The target was the WYL domain-containing protein from Acinetobacter.

Target sequence: MNLRIGLVRKKKEIVLSVQHQAAEHFEQRQLFSEQKIMKKNDDGSLIISSRIAHQDQIKSLIRFWIPHVKVISPIELQQSVESDLKSYLEI

Starting antibody Fv, each chain numbered sequentially: VH: EVQLVQSGAEVKKPGESLKISCQAFGYTSKAQDIEWIRQMPGQGLEWIGLIPVNLGLANYNENFKGQATLSADKSSSTAYLQWSSLKASDTAMYFCARVDTKKKQQNALEYWGQGTMVTVSS VL: DVVMTQTPLSLPVTPGEPASISCTSGQSLLDSDGNNQLHWYLQKPGQSPKLLIYKASNRASGVPDRFSGSGSGTDFTLKISRVEAEDVGVYFCSQGLEFPLTFGQGTKLEIK

Predicted starting complex, target first:
Amino acid sequence: MNLRIGLVRKKKEIVLSVQHQAAEHFEQRQLFSEQKIMKKNDDGSLIISSRIAHQDQIKSLIRFWIPHVKVISPIELQQSVESDLKSYLEI
Amino acid sequence: EVQLVQSGAEVKKPGESLKISCQAFGYTSKAQDIEWIRQMPGQGLEWIGLIPVNLGLANYNENFKGQATLSADKSSSTAYLQWSSLKASDTAMYFCARVDTKKKQQNALEYWGQGTMVTVSS
Amino acid sequence: DVVMTQTPLSLPVTPGEPASISCTSGQSLLDSDGNNQLHWYLQKPGQSPKLLIYKASNRASGVPDRFSGSGSGTDFTLKISRVEAEDVGVYFCSQGLEFPLTFGQGTKLEIK
């Protein structure tokens, strides 16, 4: 049994915004772990939540959906993603 | 009725590249996520990755990054799987698949292509 | 990655008898809505996999009612109440909670 099976990690909630161009994908299927659609805005964008155990895995998934997905909460996660993008662009 | 039609079987030598296709028919929604699954002979199923055909952004199983490339042609509703340098161990059946758009908030693969057999031998 | 473990790997069955396949996951498959993201597929000889059961207990379209799924969290079971010759093939469980999607190793059901 790996350590994750034997040790239940406490999951944390993150809140994400999803631009309208990608919204239907998130409505069709669960793309983020324990995804829940919290709100559909008038412009067709979404507010969704996800519960995660590992921040590194979630950053990889967020990067996959750039520019269509941003982190609303926690703010330090969004700041970390932005820092990675600035480093990639050398700014 | 959604149908996924894959390109035909291929015989390759080690070091050659591969590009196989999966064309989707009967879609009723704009979100067209196509997933790729590998099955080595006598083995189980391995998820390679997915591509939202309408957006063209690919998400990969880490085990296949650097080997597999997913791409799409939105105008023909076609997804592609490419391998840059094949090994004998890449001999497998390759399937495309997708979820049902009516069964929301789940990742059950309702529709499967017929499979593309790829044989890599020296 | 979420590890999926199936037992048995080989399942010889006499026609008309029941069959049962177990699947366990390395973590709970309950999502935030209380649904178990556990799916079952059958791959008949020479064919693509076909969805049998989604979200642990729901039969896919066209699946006979002799197939049933049960379980929650980490432990799941597929049952066939009376095995028929056409049920021969490899049965896979799969989790749909996290990417990458992962599958059990498969259970080969055979007529003995």
């Amino acid at each position: 049994m790996n350590l994750r099976i034997g040790l239940v990690r406490k999951k944390k909630e993150i809140v994400l915004s999803v631009q309208h161009q990608a919204a239907e994908h998130f409505e069709q299927r669960q793309l983020f772990s324990e995804q829940k659609i919290m709100k559909k805005n008038d412009d067709g964008s979404l507010i969704i939540s996800s519960r995660i155990a590992h921040q590194d895995q979630i950053k990889s998934l967020i990067r996959f959906w750039i520019p269509h997905v941003k982190v609303i909460s926690p703010i330090e996660l969004q700041q970390s993603v932005e820092s990675d993008l600035k480093s990639y662009l050398e700014i | 009725e959604v149908q996924l039609v894959q390109s035909g079987a291929e015989v390759k030598k080690p070091g050659e590249s591969l590009k196989i296709s999966c064309q989707a028919f009967g879609y009723t929604s704009k979100a067209q996520d196509i997933e790729w699954i590998r099955q080595m002979p006598g083995q189980g199923l391995e998820w390679i990755g997915l591509i939202p055909v309408n957006l063209g952004l690919a998400n990969y199983n880490e085990n296949f990054k650097g080997q597999a490339t997913l791409s799409a042609d939105k105008s023909s509703s076609t997804a592609y799987l490419q391998w840059s340098s094949l090994k004998a161990s890449d001999t497998a059946m390759y399937f495309c698949a997708r979820v049902d758009t009516k069964k929301k908030q789940q990742n059950a693969l309702e529709y499967w292509g017929q499979g593309t057999m790829v044989t890599v031998s020296s | 990655d979420v590890v999926m473990t199936q037992t048995p790997l080989s399942l010889p069955v006499t026609p008309g008898e029941p069959a049962s396949i177990s699947c366990t996951s390395g973590q709970s498959l309950l999502d935030s809505d209380g649904n178990n993201q556990l799916h079952w597929y059958l791959q008949k000889p020479g064919q693509s996999p076909k969805l049998l059961i989604y979200k642990a207990s729901n039969r896919a379209s066209g699946v006979p009612d002799r197939f049933s799924g049960s379980g929650s969290g980490t432990d799941f079971t597929l049952k066939i109440s009376r095995v028929e010759a056409e049920d021969v093939g490899v049965y896979f469980c799969s989790q749909g909670l996290e990417f990458p999607l992962t599958f059990g190793q498969g259970t080969k059901l055979e007529i003995k």

Every structure and binding outcome here came from prediction rather than measurement.

## Candidate 1

Consider heavy Q105→L / light S32→D. The glutamine had hydrogen-bonded to target Q35 and the backbone of F26–Q28, the serine to the backbone of E34 and Q35. Together the swaps left predicted binding about level and were dropped. The leucine made no steady contact, while the aspartate formed a salt bridge with target R51 but sat near like-charged E34. Gains and losses may have cancelled.

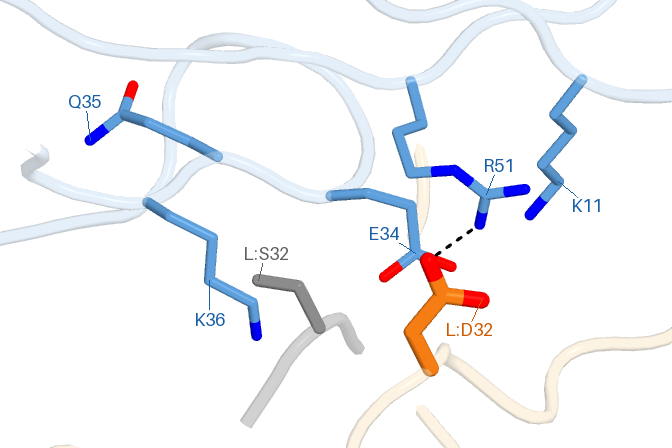
Light S32→D near target E34, Q35 and R51, with the old side chain gray, the new orange and target residues blue. Only one of the repeated predictions is pictured each time, with dashes for its possible hydrogen bonds; the description keeps to bonds found in a majority of the models.

## Candidate 2

Heavy N54→D changed a CDR-H2 residue that hydrogen-bonded to target H25. It improved predicted binding and became the running best. The aspartate kept the bond and also packed against H25, perhaps because a carboxylate is a better partner for histidine than an amide is.

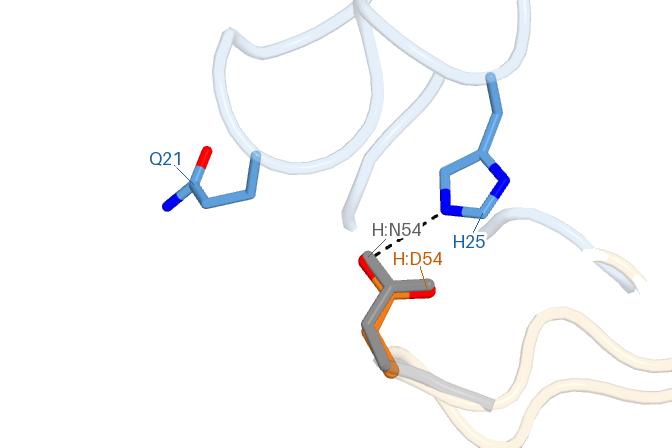
Heavy N54→D beside target Q21 and H25.

## Candidate 3

Heavy Q32→N shortened a CDR-H1 side chain that only grazed target H25. It likely left complex formation unaffected and was not kept. The asparagine was equally peripheral.

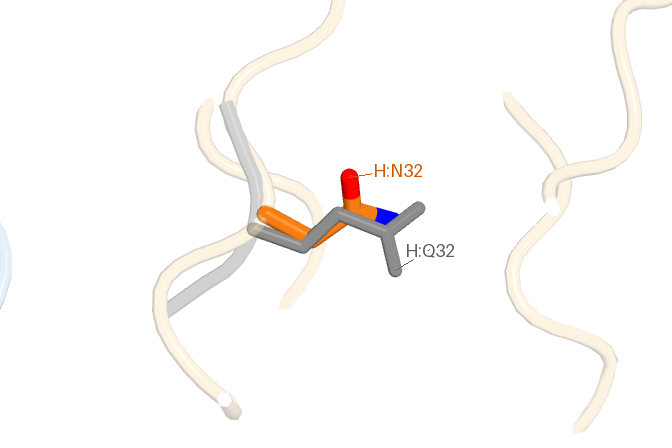
Heavy Q32→N, with no target residue near enough to draw.

## Candidate 4

Heavy L57→I altered a residue resting on target W65. The variant was predicted to engage about as strongly as the running best, which stood. Isoleucine also lay against W65, suggesting that either hydrophobic shape served.

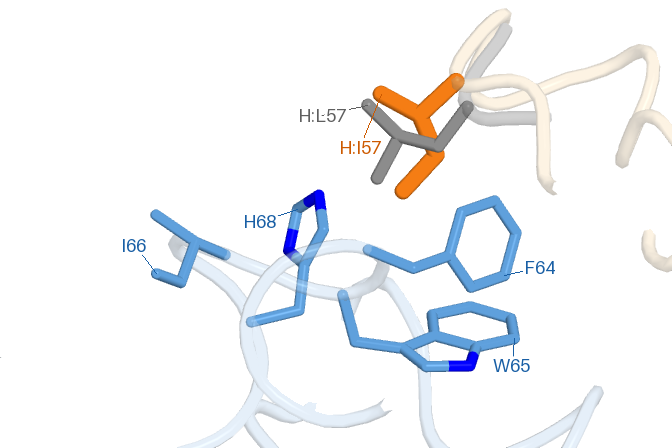
Heavy L57→I near target F64, W65 and H68.

## Candidate 5

Heavy P52→A removed a CDR-H2 proline that lay against target H25 and W65. The swap was classed as enhancing predicted affinity and carried forward. Alanine retained only W65, but heavy L50 and L57 gained contact with target F64. The smaller residue may have let the loop settle onto this aromatic patch.

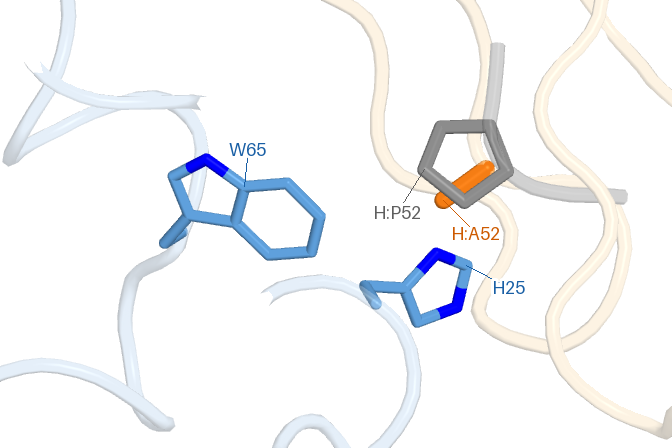
Heavy P52→A beside target H25 and W65.

## Candidate 6

Consider heavy D54→S, at the aspartate that bonded to and packed against target H25. It worsened predicted binding and was dropped. Serine kept the hydrogen bond but lost the packing and the charge, so the bond alone probably did not explain aspartate's advantage.

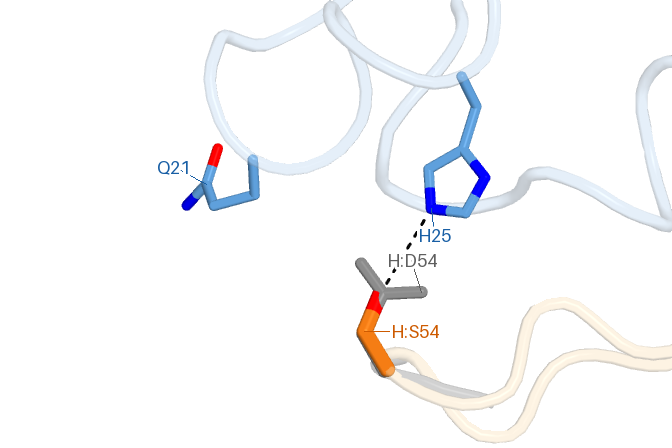
Heavy D54→S beside target Q21 and H25.

## Candidate 7

The next swaps were heavy E35→R / heavy L50→I / light G96→Y. The glutamate had formed a salt bridge with target R29, the leucine met F64, and the glycine skimmed Q30. Predicted binding fell sharply, and the running best stayed. Isoleucine still met F64 and tyrosine found no steady partner, while the new arginine faced target R29. Charge repulsion was the likeliest cause, though it was not isolated.

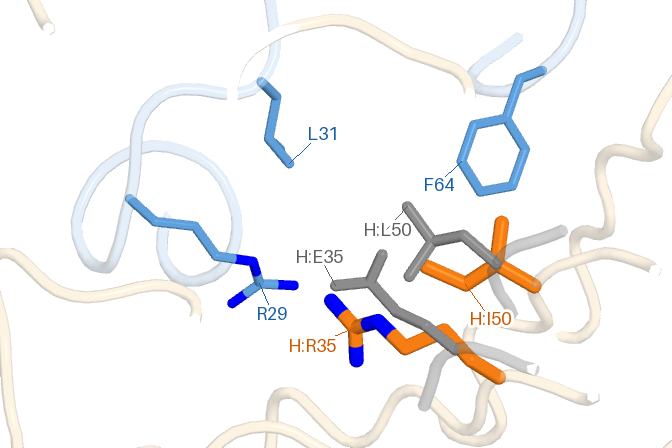
Heavy L50→I / heavy E35→R near target R29, L31 and F64.

## Candidate 8

In heavy S29→T / heavy E35→W / heavy Q106→Y, the serine had hydrogen-bonded to target E24 and Q28, the glutamate paired with R29, and the glutamine brushed R29 and Q30. The set likely disfavored complex formation strongly and was discarded. No reliable pose emerged, so blaming the missing salt bridge or the added bulk remained a guess.

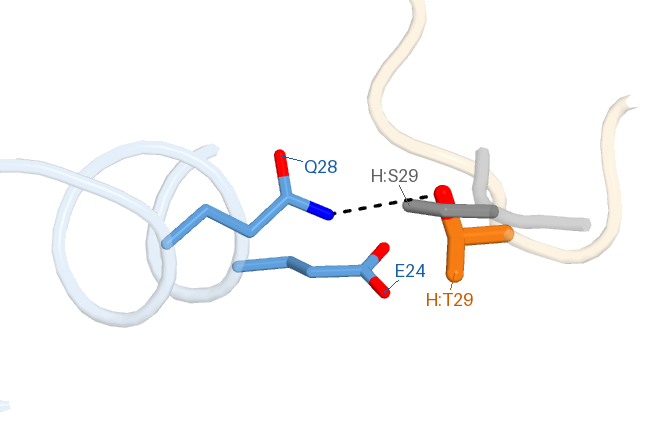
Heavy S29→T near target E24 and Q28.

## Candidate 9

Heavy S29→Q / heavy L50→W / light D31→H replaced, respectively, a hydrogen-bond partner of target E24 and Q28, a contact with F64, and a residue at the fringe of Q30 and E34. The variant was predicted to engage less strongly than the running best and was dropped. Tryptophan spread across target L31, F64 and W65, and histidine bonded to Q30 and the Q35 backbone. However, glutamine merely rested on E24, and heavy A52 lost target W65. The new contacts may not have repaid those losses.

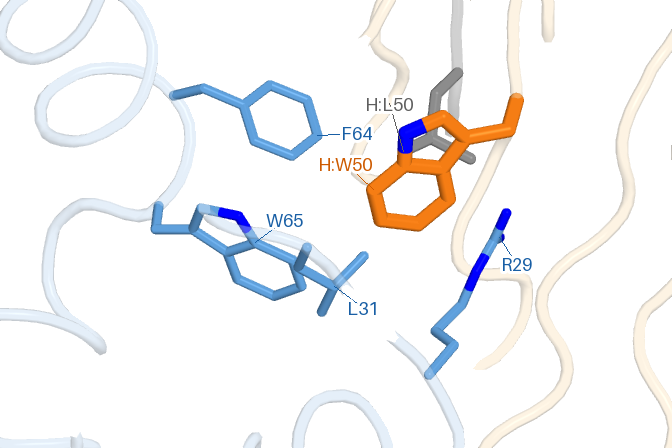
Heavy L50→W among target R29, L31, F64 and W65.

## Candidate 10

Next came heavy D33→F / heavy L57→I / heavy V99→I. The aspartate had hydrogen-bonded to target H25 and paired with R29, the leucine lay on F64 and W65, and the valine on R29. The set enhanced predicted affinity and became the running best. Phenylalanine packed among target H25, R29, L31 and W65, while heavy I57 kept W65 and heavy I99 kept R29. An aromatic ring plausibly suited these rings and carbon chains better than a carboxylate, although the swaps shared the credit.

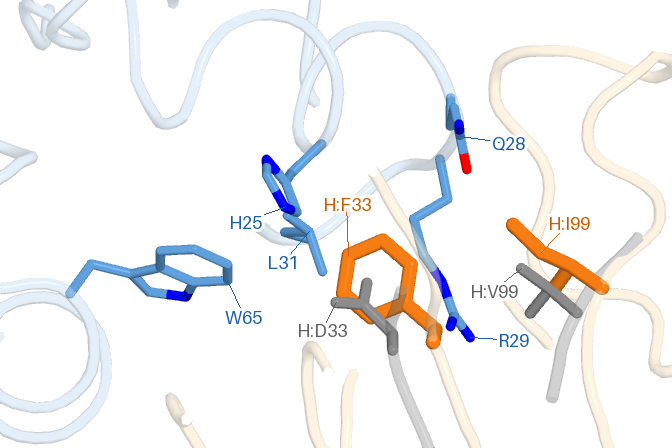
Heavy D33→F / heavy V99→I among target H25, Q28, R29, L31 and W65.

## Candidate 11

Consider heavy Q32→N / light Q37→L / light G96→A, where only light Q37 had even grazed the target, at Q30. Predicted binding worsened, and none was kept. The replacements stayed peripheral, but heavy Q105 lost its bonds to the target's F26–Q28 backbone. This suggested an indirect shift of CDR-H3.

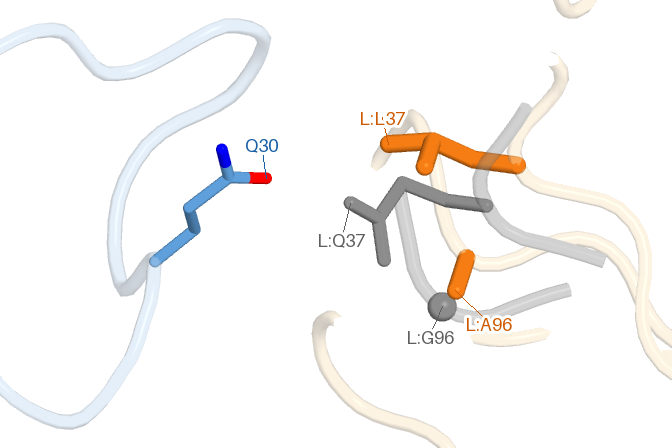
Light Q37→L / light G96→A near target Q30.

## Candidate 12

Heavy I57→P / heavy Q105→L / light F99→L changed residues that had, respectively, rested on target W65, hydrogen-bonded along F26–Q28 and to Q30 and Q35, and rested on L31. The swaps reduced predicted binding and were dropped. Proline kept W65, light L99 only skimmed R29 and L31, and heavy L105 simply packed against Q30. The lost hydrogen bonds may have mattered, with no new salt bridge to offset them as in candidate 1.

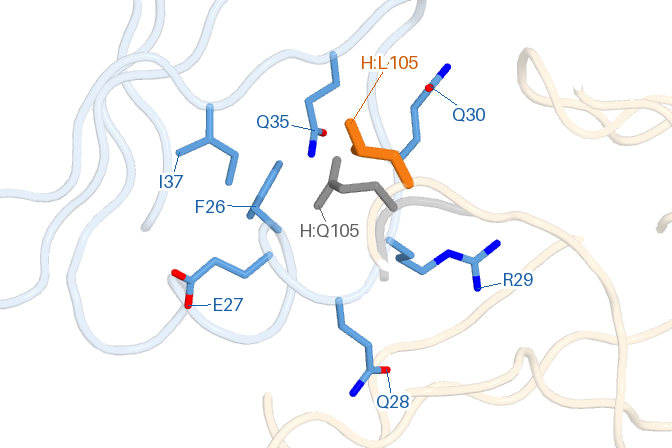
Heavy Q105→L beside target F26–Q30, Q35 and I37.

## Candidate 13

Light F99→L / light L101→I altered CDR-L3, where the phenylalanine lay on target L31 and the leucine brushed R29. The pair likely favored complex formation and became the running best. Both contacts persisted, while heavy L50 reached target L31 and heavy N59 bonded to and packed against W65. The smaller light L99 may have made room for these neighbors, but neither swap was tested alone.

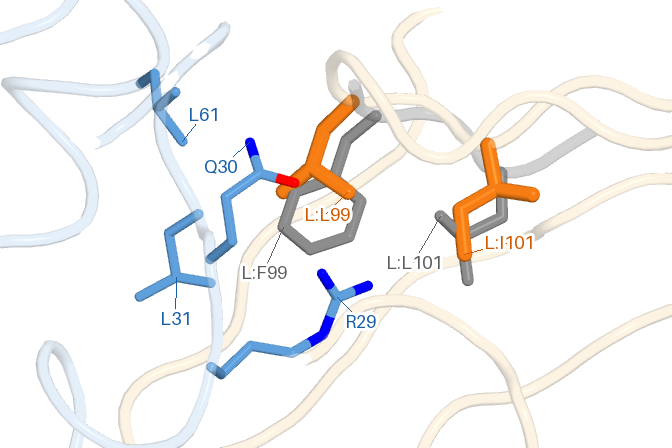
Light F99→L / light L101→I near target R29, Q30, L31 and L61.

## Candidate 14

In heavy F33→L / heavy D54→G / heavy T101→V, the phenylalanine had sat among target H25, R29, L31 and W65, the aspartate bonded to H25, and the threonine grazed Q28. The variant was predicted to engage less strongly than the running best and was discarded. Valine packed on Q28, but leucine missed W65 and glycine lost H25. Either loss could have contributed.

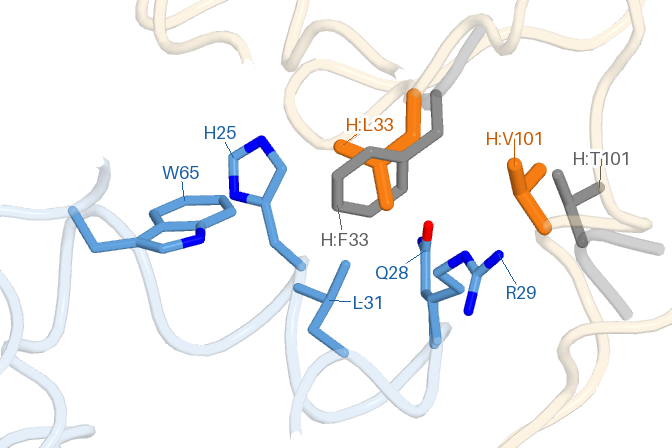
Heavy F33→L / heavy T101→V near target H25, Q28, R29, L31 and W65.

## Candidate 15

Heavy E35→H / light D31→I replaced the salt-bridge partner of target R29 and a residue resting on target E34. The pair greatly reduced predicted affinity and was dropped. The model gave no trustworthy pose. As in candidates 7 and 8, removing heavy E35 accompanied a steep fall, which implicated the salt bridge without isolating it.

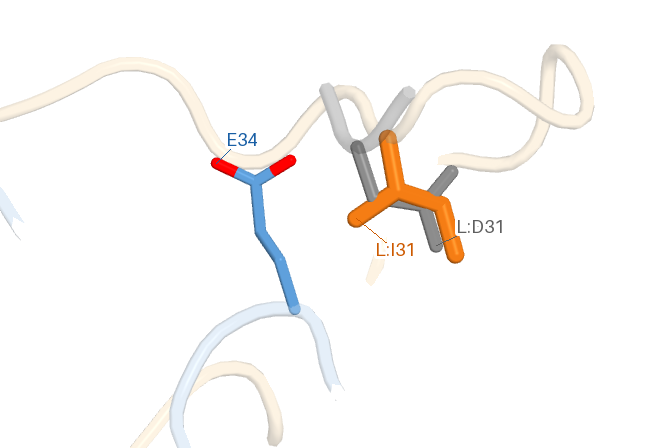
Light D31→I near target E34, with the variant overlaid on the earlier design's pose.

## Candidate 16

Consider heavy N59→H, at an asparagine that packed on target F64 and W65 and hydrogen-bonded to W65. It made predicted binding much worse and was not kept. Histidine preserved the bond but packed on target L31 and L61 instead, and heavy F33 lost W65. The larger ring probably disturbed a tightly fitted cluster.

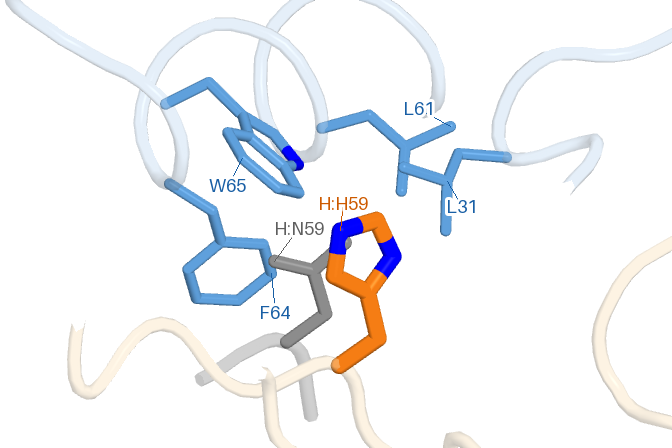
Heavy N59→H among target L31, L61, F64 and W65.

## Candidate 17

Heavy F33→L alone replaced the ring lying among target H25, R29, L31 and W65. It cut predicted binding sharply, and the running best stood. Leucine reached only H25 and R29, and neighboring contacts with L31 and W65 loosened. Hydrophobicity apparently was not enough without the ring's size and shape. The contacts did not explain why candidate 14, which included this swap, suffered less.

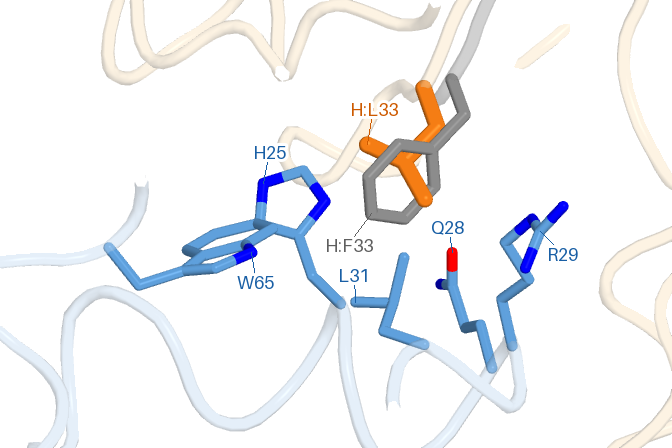
Heavy F33→L among target H25, Q28, R29, L31 and W65.

## The resulting design

Candidate 13 was the overall best, with a confidently modelled interface and predicted binding far better than the start's. It carried heavy D33→F / P52→A / N54→D / L57→I / V99→I and light F99→L / L101→I.

Final sequence: VH: EVQLVQSGAEVKKPGESLKISCQAFGYTSKAQFIEWIRQMPGQGLEWIGLIAVDLGIANYNENFKGQATLSADKSSSTAYLQWSSLKASDTAMYFCARIDTKKKQQNALEYWGQGTMVTVSS VL: DVVMTQTPLSLPVTPGEPASISCTSGQSLLDSDGNNQLHWYLQKPGQSPKLLIYKASNRASGVPDRFSGSGSGTDFTLKISRVEAEDVGVYFCSQGLELPITFGQGTKLEIK

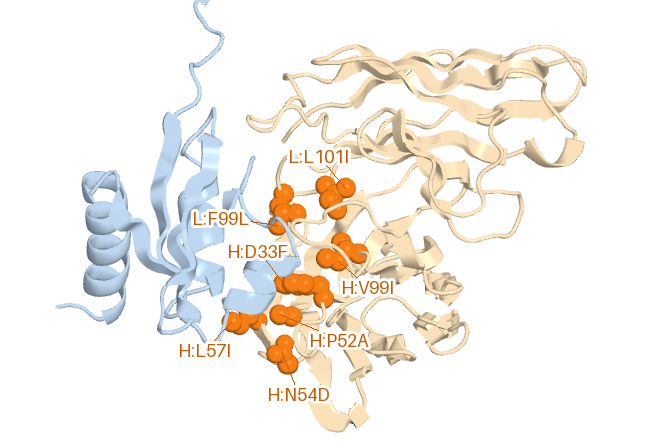
The final complex, with the target pale blue, the binder pale orange and side chains that differ from the start as orange spheres.

## What the target wanted

The predictions favored a close fit around target H25, R29, L31, F64 and W65. That meant an aromatic ring at heavy 33, small alanine at heavy 52, compact asparagine at heavy 59, and leucine or isoleucine at heavy 57. Light L99 against target L31 was favored when paired with light I101.

Around this core, they favored acidic side chains at heavy 54, facing target H25, and heavy 35, facing target R29. Evidence was weaker for keeping the hydrogen bonds of heavy S29 to target Q28 and of heavy Q105 along the target's F26–Q28 backbone.

The predictions argued against replacing heavy E35, trading heavy F33 for leucine, shortening heavy D54, or putting histidine at heavy 59. They also warned against assuming that added contacts meant improvement, or that residues at the edge of the interface were free to change.